# Nanobody variants against an anaerobic ribonucleotide reductase activating protein

A leucine on a helix, flanked by alanine and isoleucine, marked the binding site on the target, the anaerobic ribonucleoside-triphosphate reductase activating protein from Gammaproteobacteria. The binder was a 124-residue nanobody. All structures and binding effects described here were computed, not measured.

Target sequence: MFNYLTPQVVLQEVPGEVSLLFTITGCALKCEGCHSPEIHDPNYGQPLTEADYIKWLDKYQALISCVVFFGGEWQSDQLIICLSIAKKRGLKTCLYTGKDKLSKPILAQLDYVKYGRWQPKLGGLDKATTNQRFVNVHTGELLNAKFQTH

Starting nanobody: QVQLVESGGGLVQPGGSLRLSCAASGFNINDVYMNWVRQPPGKGLEWVSAILPALDLIYYADSVEGRFTIIRDNDKKMVYLQMTSLKTEDTAVYYCARVEGGLRGKHLYRVEPEGQGTQVTVSS

This is the structural model for those sequences.
Amino acid sequence: MFNYLTPQVVLQEVPGEVSLLFTITGCALKCEGCHSPEIHDPNYGQPLTEADYIKWLDKYQALISCVVFFGGEWQSDQLIICLSIAKKRGLKTCLYTGKDKLSKPILAQLDYVKYGRWQPKLGGLDKATTNQRFVNVHTGELLNAKFQTH
Amino acid sequence: QVQLVESGGGLVQPGGSLRLSCAASGFNINDVYMNWVRQPPGKGLEWVSAILPALDLIYYADSVEGRFTIIRDNDKKMVYLQMTSLKTEDTAVYYCARVEGGLRGKHLYRVEPEGQGTQVTVSS
Repeated sequence: MFNYLTPQVVLQEVPGEVSLLFTITGCALKCEGCHSPEIHDPNYGQPLTEADYIKWLDKYQALISCVVFFGGEWQSDQLIICLSIAKKRGLKTCLYTGKDKLSKPILAQLDYVKYGRWQPKLGGLDKATTNQRFVNVHTGELLNAKFQTH
Repeated sequence: QVQLVESGGGLVQPGGSLRLSCAASGFNINDVYMNWVRQPPGKGLEWVSAILPALDLIYYADSVEGRFTIIRDNDKKMVYLQMTSLKTEDTAVYYCARVEGGLRGKHLYRVEPEGQGTQVTVSS
């Protein structure tokens, strides 16, 4: 069962979408310059039951167009269930992962993926130097340009 | 030309109140999702509140729910944010923002503030 932080509406993390963000705790990656080290503790936050997930989606159904997960691919069965529920509601789906590849069952449930761990010297998706890649899963198109001004 | 002009910010003590205003021109505020977002010092944009056009539905971030109220005045082409019980963590530049899309299948690829914002500083 995921532990998660209270979901947030985000406007910039998935370009062209108004997204409900679920941050999943327990990431094993140790990123330099992390401002929220507590999210590495898998017990931090609260359990995400299917019933609670559905309540969050119901609450925001008219506002959002997308669900985005920060992490959770290490519990792939639960992640797939959550993404599938969002897809059945007509929502787009996105995963932010520190990994450089994902399994086919996970990818089958996604419209967008951000790959790549945070590396402070390379910067985020708004920097041309970034190691991170934001990808449309259906087309393979790299969408990093949408995070850059101009 | 679309313009959004924020005003009403200032310096207040914790527990205080402010009312922010957003004057909109160049579009119909009834046709879009109107939002308040904020940028705390040294941080990125944080969504605060939304009011939807056709359903008159109102949403708040958990951190402000119960303390902030979004108000739309269609006749004056204004959106307001009534803030009460202000805390030091509410210190930020506040922007209003419009978002097209959603229910009508239209997507706005840029969901960014369009005005200069208004500074709110909560400090003893």

Numbering runs sequentially along each chain and follows no antibody scheme. Initially, binder Tyr33, Trp47, Leu52 and Tyr59 surrounded the target's helical leucine, Leu63. Each step mutated the parent sequence, meaning the best design up to that point, and all mutations were in the binder.

## Step 1

Leucine 52, which lay against target Ala62 and Leu63, was mutated to tryptophan, and valine 111, against target Leu11, to tyrosine. For predicted binding, the pair was beneficial, and the variant became the parent sequence. Trp52 found no stable contact, whereas Tyr111 covered target Leu11 and Gln12. That longer reach may explain the gain, although neither mutation was tested alone here.

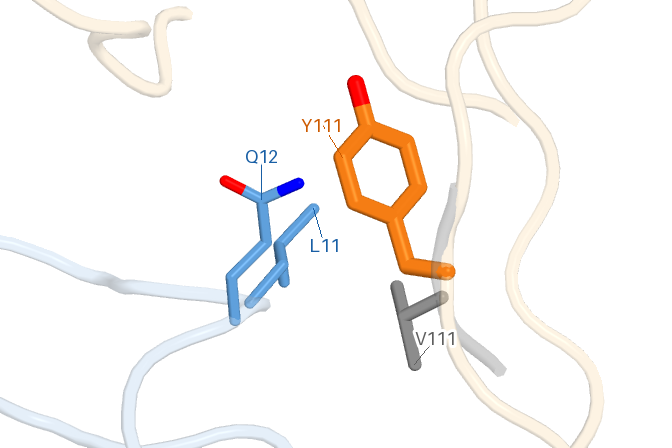
Valine 111 to tyrosine, with the old side chain gray, the new one orange, and target Leu11 and Gln12 blue. Dashes in these pictures mark polar contacts in a single prediction; the text counts only contacts that most of the models share.

## Step 2

Tyrosine 33, which hydrogen-bonded to the backbone of target Ala62 and rested on Leu63, was mutated to threonine. The variant was predicted to underperform the parent sequence. It could not be placed reliably on the target, perhaps because threonine was too short for those contacts and nothing in this background compensated.

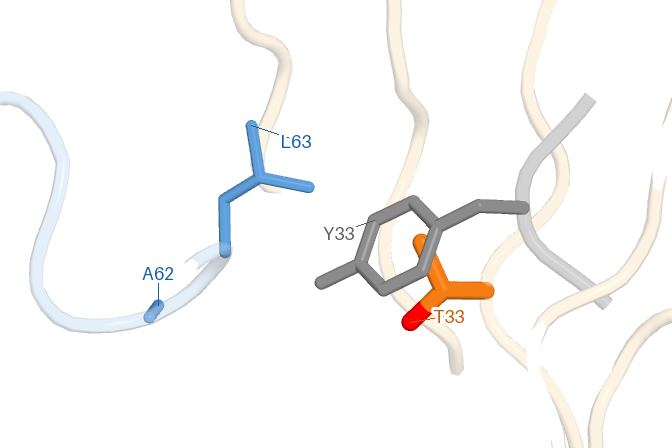
Tyrosine 33 to threonine, beside target Ala62 and Leu63.

## Step 3

Histidine 107, which grazed target Gly16, Glu17 and Ser65, was mutated to lysine. Computed affinity turned out essentially unchanged. The binder shifted and Lys107 brushed target Gln61, Ala62 and Ser65, apparently exchanging one marginal set of contacts for another.

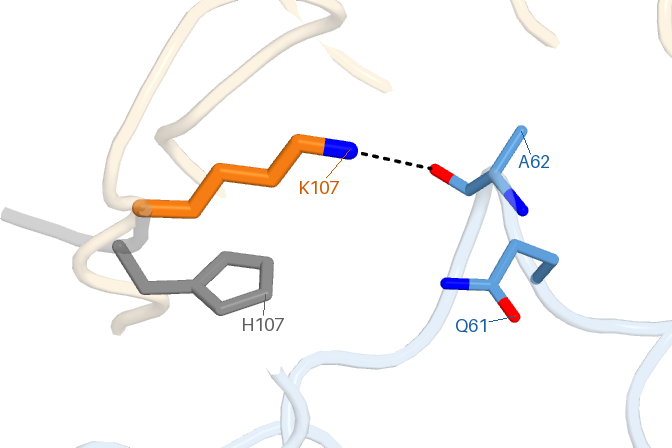
Histidine 107 to lysine near target Gln61 and Ala62, with the old binder overlaid on the new pose.

## Step 4

Tryptophan 52, which lacked a stable partner, was mutated to methionine, and arginine 110, hydrogen-bonded to the backbone of target Lys146, to aspartate. For modelled binding, the combination was very harmful. No dependable binding geometry emerged. Aspartate reverses arginine's charge and lacks its hydrogen-bond donors, a plausible cause, though methionine may have contributed.

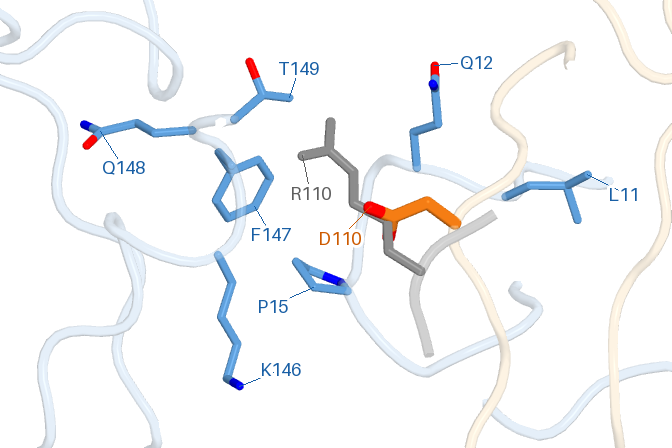
Arginine 110 to aspartate, overlaid on the parent pose near target Gln12, Pro15, Lys146 and Phe147.

## Step 5

Tyrosine 33, in contact with target Ala62 and Leu63, was mutated to phenylalanine, and tyrosine 59, against target Tyr60 and Leu63, to lysine. This binder fell far short of the parent sequence in predicted binding. Its placement was uncertain. Losing the hydroxyl at 33, putting charge against a hydrophobic patch at 59, or both could have been responsible.

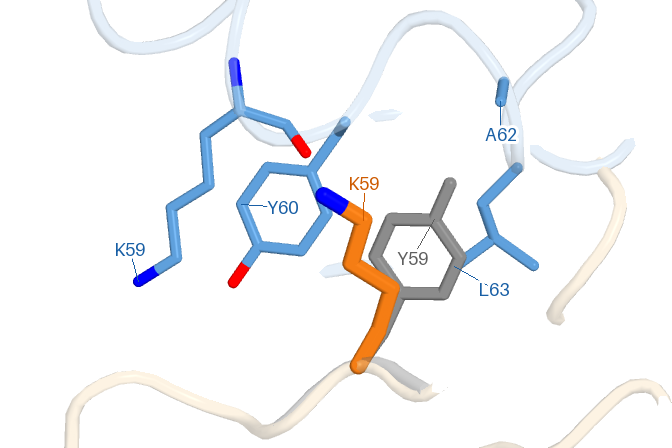
Tyrosine 59 to lysine, overlaid on the parent pose near target Lys59, Tyr60, Ala62 and Leu63.

## Step 6

Histidine 107, lightly touching target Gly16, Glu17 and Ser65, was mutated to asparagine, and tyrosine 111, on target Leu11 and Gln12, to threonine. Predicted affinity stayed about the same, and the parent sequence was retained. Asn107 skimmed Gly16 and Ser65, Thr111 hydrogen-bonded to the Leu11 backbone, and binder Val99 met target Val18. The added contacts may have offset the lost ring.

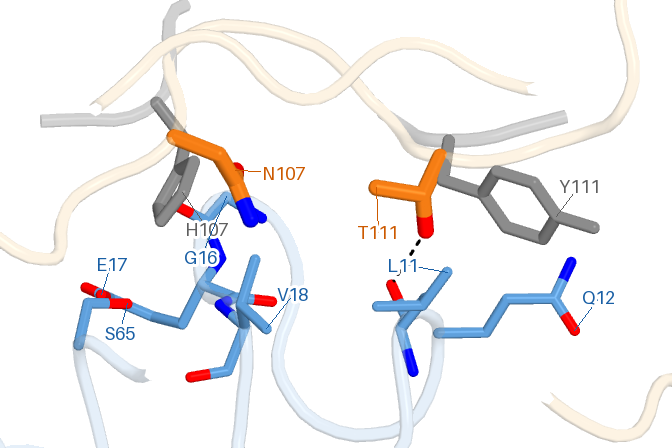
Histidine 107 to asparagine and tyrosine 111 to threonine, with target Leu11, Gln12, Gly16, Val18 and Ser65.

## Step 7

Histidine 107, at the fringe of target Gly16, Glu17 and Ser65, was mutated to glycine, and arginine 110, bonded to the target's Lys146 backbone, to aspartate. The pair was severely detrimental to computed binding. No reliable complex resulted. Aspartate 110, shared with step 4, was the likelier cause, though glycine could also have loosened the loop.

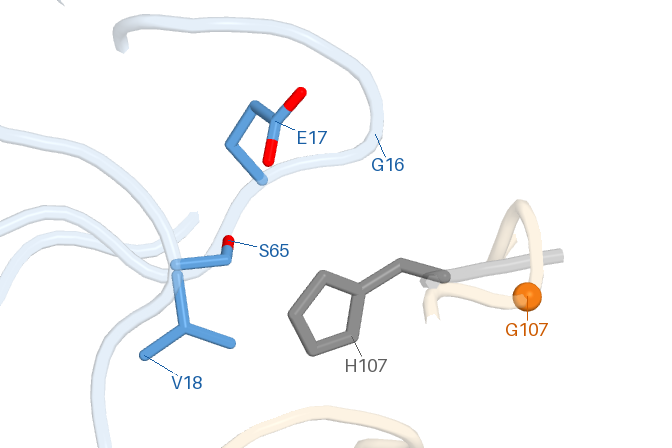
Histidine 107 to glycine, near target Gly16, Glu17, Val18 and Ser65.

## Step 8

Tyrosine 59, which lay across target Tyr60 and Leu63, was mutated to glutamate. The variant was predicted to underperform the parent sequence by a wide margin. Its position on the target was unresolved. This single mutation suggested that the patch favored a broad aromatic surface over a charged group, which is costly to remove from water.

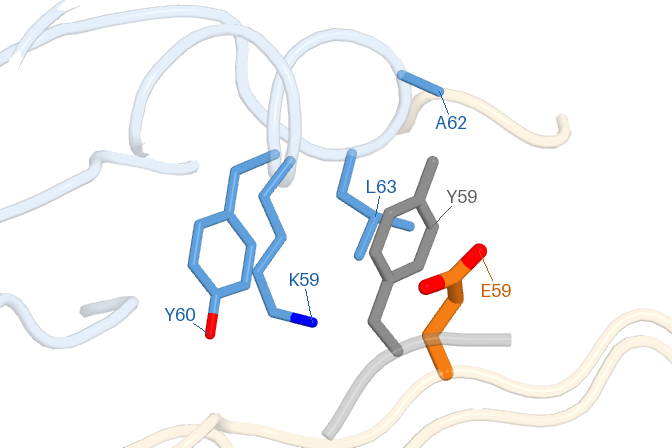
Tyrosine 59 to glutamate, beside target Lys59, Tyr60, Ala62 and Leu63.

## Step 9

Arginine 110, bonded to the backbone of target Lys146, was mutated to asparagine, and tyrosine 111, on target Leu11 and Gln12, to phenylalanine. Modelled affinity turned out much lower. New contacts could not be assigned with confidence. Because phenylalanine preserved the ring, suspicion fell mainly on the short, neutral asparagine.

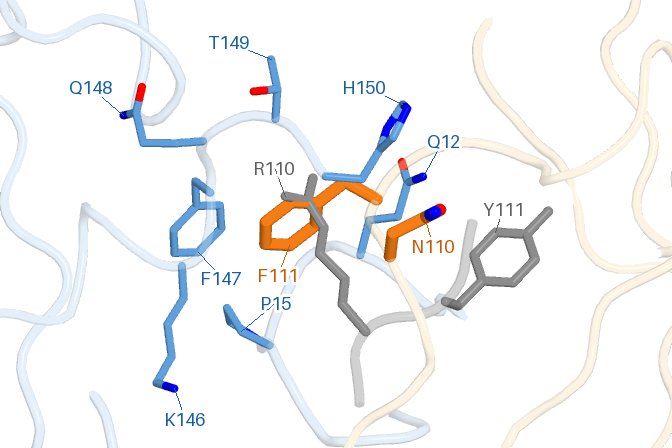
Arginine 110 to asparagine and tyrosine 111 to phenylalanine, with target Gln12, Pro15, Lys146 and Phe147.

## Step 10

Arginine 110 was mutated to glutamine and tyrosine 111 to aspartate, again replacing the partners of target Lys146, Leu11 and Gln12. For predicted binding, this was highly damaging. The binder had no trustworthy placement. The lost positive charge and the acid introduced beside hydrophobic Leu11 were both possible causes.

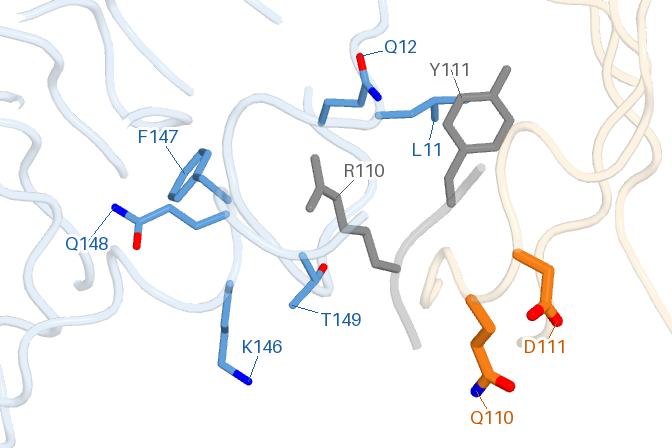
Arginine 110 to glutamine and tyrosine 111 to aspartate, with target Leu11, Gln12, Lys146 and Phe147.

## Step 11

Tyrosine 33, on target Ala62 and Leu63, was mutated to threonine, and histidine 107, grazing target Gly16, Glu17 and Ser65, to leucine. This binder was predicted to outbind the parent sequence and replaced it.

The pose shifted, leaving Thr33 just touching Leu63 while Leu107 settled against target Gly16 and Val18. Binder Arg104 gained contact with target Ser65 and hydrogen bonds to the backbones of Ala62 and Arg89. Since threonine alone had been unfavorable in step 2, the gain apparently required leucine, whose nonpolar side chain may have supported the new arrangement.

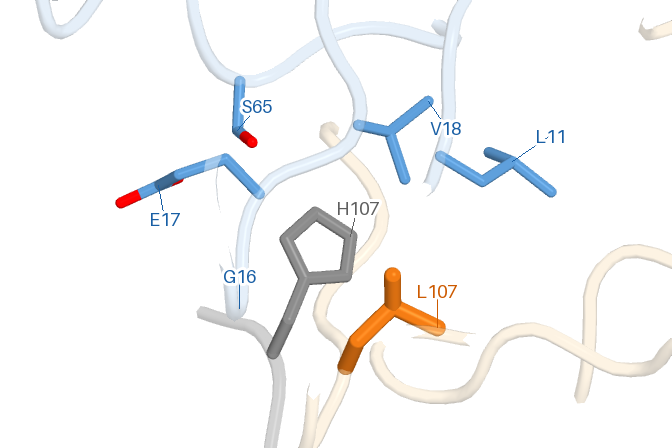
Histidine 107 to leucine, with target Leu11, Gly16, Glu17, Val18 and Ser65.

## Step 12

Alanine 50, which sat against target Leu63, was mutated to valine. Computed affinity turned out far lower. No convincing complex was obtained, possibly because the space beside Leu63 could not accommodate a branched side chain.

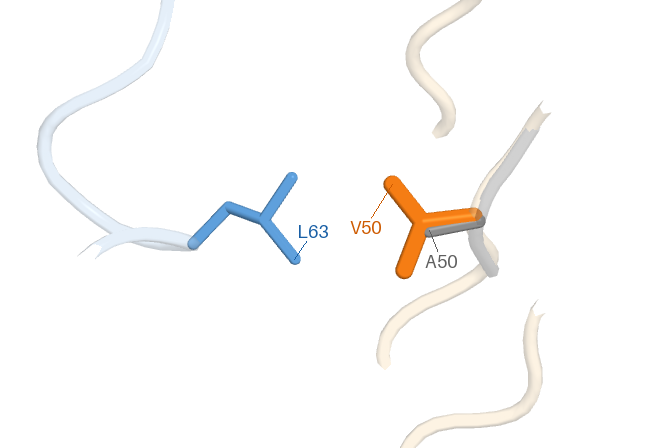
Alanine 50 to valine, overlaid on the parent pose beside target Leu63.

## Step 13

Tryptophan 52, still without a lasting target contact, was mutated back to leucine. The reversion was beneficial for modelled binding and was carried forward. Leu52 rested on target Ala62, although binder Trp47 lost contact with target Tyr60, and binder Leu107 with target Val18. Leucine probably fitted the helix surface better, which also hinted that Tyr111 had supplied the gain in step 1.

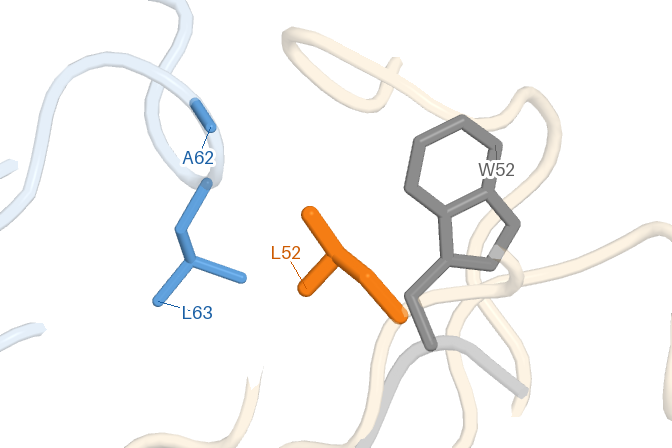
Tryptophan 52 to leucine, beside target Ala62 and Leu63.

## Step 14

Lysine 106, salt-bridged to target Glu17, was mutated to histidine, and arginine 110 to tryptophan. By now, this arginine hydrogen-bonded to the target's Gln12 backbone and lay against Gln12, Pro15 and Phe147. The variant trailed the parent sequence badly in predicted binding.

Neither new residue held a contact, and the binder moved, breaking the links from its Ala50, Asp62 and Arg104 to target Leu63, Thr6 and Ala62, respectively. One or both replaced residues probably helped to orient the whole binder.

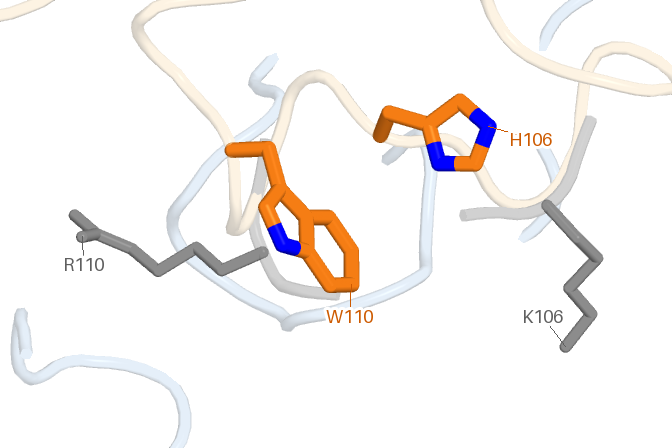
Lysine 106 to histidine and arginine 110 to tryptophan, with the old binder overlaid on the new pose.

## Step 15

Arginine 110, engaged with target Gln12, Pro15 and Phe147, was mutated alone to isoleucine. Expected affinity dropped sharply. Ile110 made no persistent contact and the pose changed. Binder Trp47 reached target Leu11, but binder Ala50 and Asp62 lost their packing, and binder Glu65 its salt bridge to target Lys59. Arginine thus appeared to steady contacts well beyond its own.

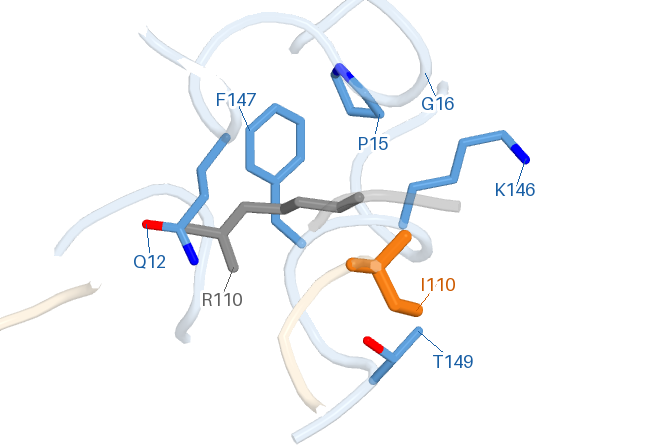
Arginine 110 to isoleucine, near target Gln12, Pro15, Lys146 and Phe147.

## Step 16

Lysine 106, paired with target Glu17, and arginine 110, on target Gln12, Pro15 and Phe147, were both mutated to tyrosine. For computed binding, this was harmful. Tyr106 only brushed target Gly16. Tyr110 lay against target Gln12, Lys146, Phe147 and His150, and binder Glu112 also reached His150. The added packing apparently did not repay the lost salt bridge and hydrogen bond, or the loss of binder Arg104's links to target Ala62 and Leu91.

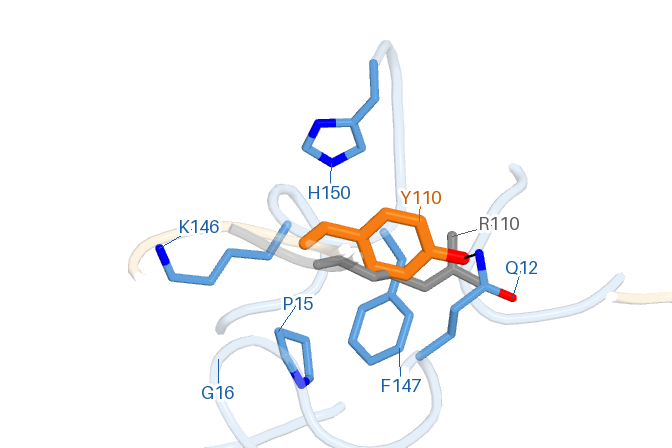
Arginine 110 to tyrosine, with target Gln12, Lys146, Phe147 and His150.

## Step 17

Arginine 110, spanning target Gln12, Pro15 and Phe147, was mutated to valine. The variant was predicted to underperform the parent sequence. Val110 kept only the Pro15 contact, presumably lacking arginine's reach and hydrogen-bonding groups. The contacts did not reveal why valine held on where isoleucine had not.

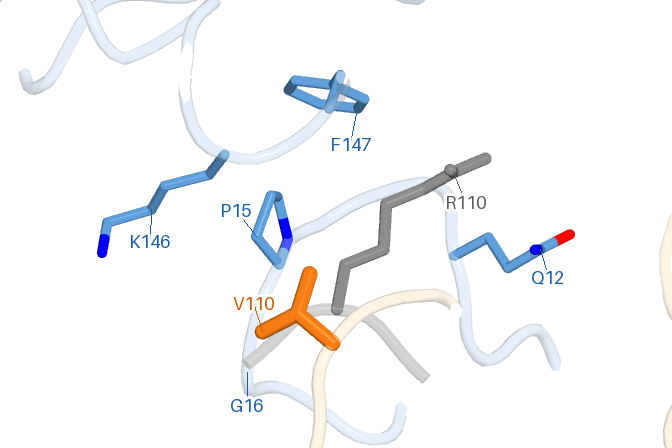
Arginine 110 to valine, near target Gln12, Pro15 and Phe147.

## Final design and target preferences

The best design came from step 13 and was predicted to bind far better than the start. It carried tyrosine 33 to threonine, histidine 107 to leucine and valine 111 to tyrosine.

Final sequence: QVQLVESGGGLVQPGGSLRLSCAASGFNINDVTMNWVRQPPGKGLEWVSAILPALDLIYYADSVEGRFTIIRDNDKKMVYLQMTSLKTEDTAVYYCARVEGGLRGKLLYRYEPEGQGTQVTVSS

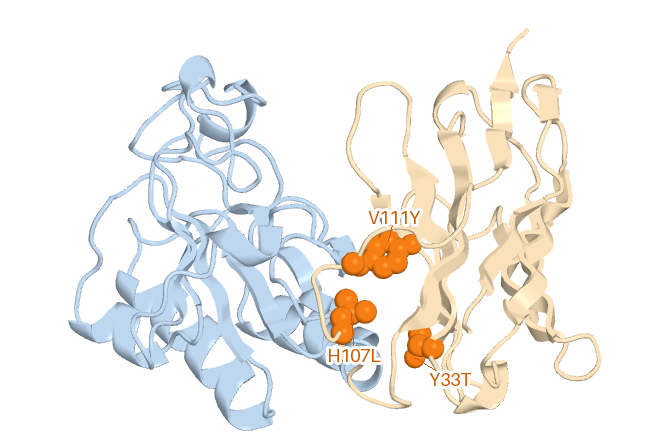
The final complex, with the target pale blue, the binder pale orange, and side chains differing from the start as orange spheres.

Around target Ala62 and Leu63, the predictions favored closely fitted, largely nonpolar binder side chains: small Ala50, aliphatic Leu52 and aromatic Tyr59, alongside the unvaried Trp47. Threonine at 33 was favored only together with leucine at 107, which lay on target Gly16.

In the binder's long loop, the predictions favored arginine at 110, for its reach to target Pro15 and Phe147 and its hydrogen bond to Gln12, and probably tyrosine at 111 over target Leu11. Binder Arg104 bonded to the target backbone, while salt bridges joined binder Lys106 to target Glu17, and binder Asp62 and Glu65 to target Lys59; those residues were not tested individually.

The predictions disfavored extra bulk at 50, tryptophan at 52, charge at 59 and every tested variant lacking arginine at 110.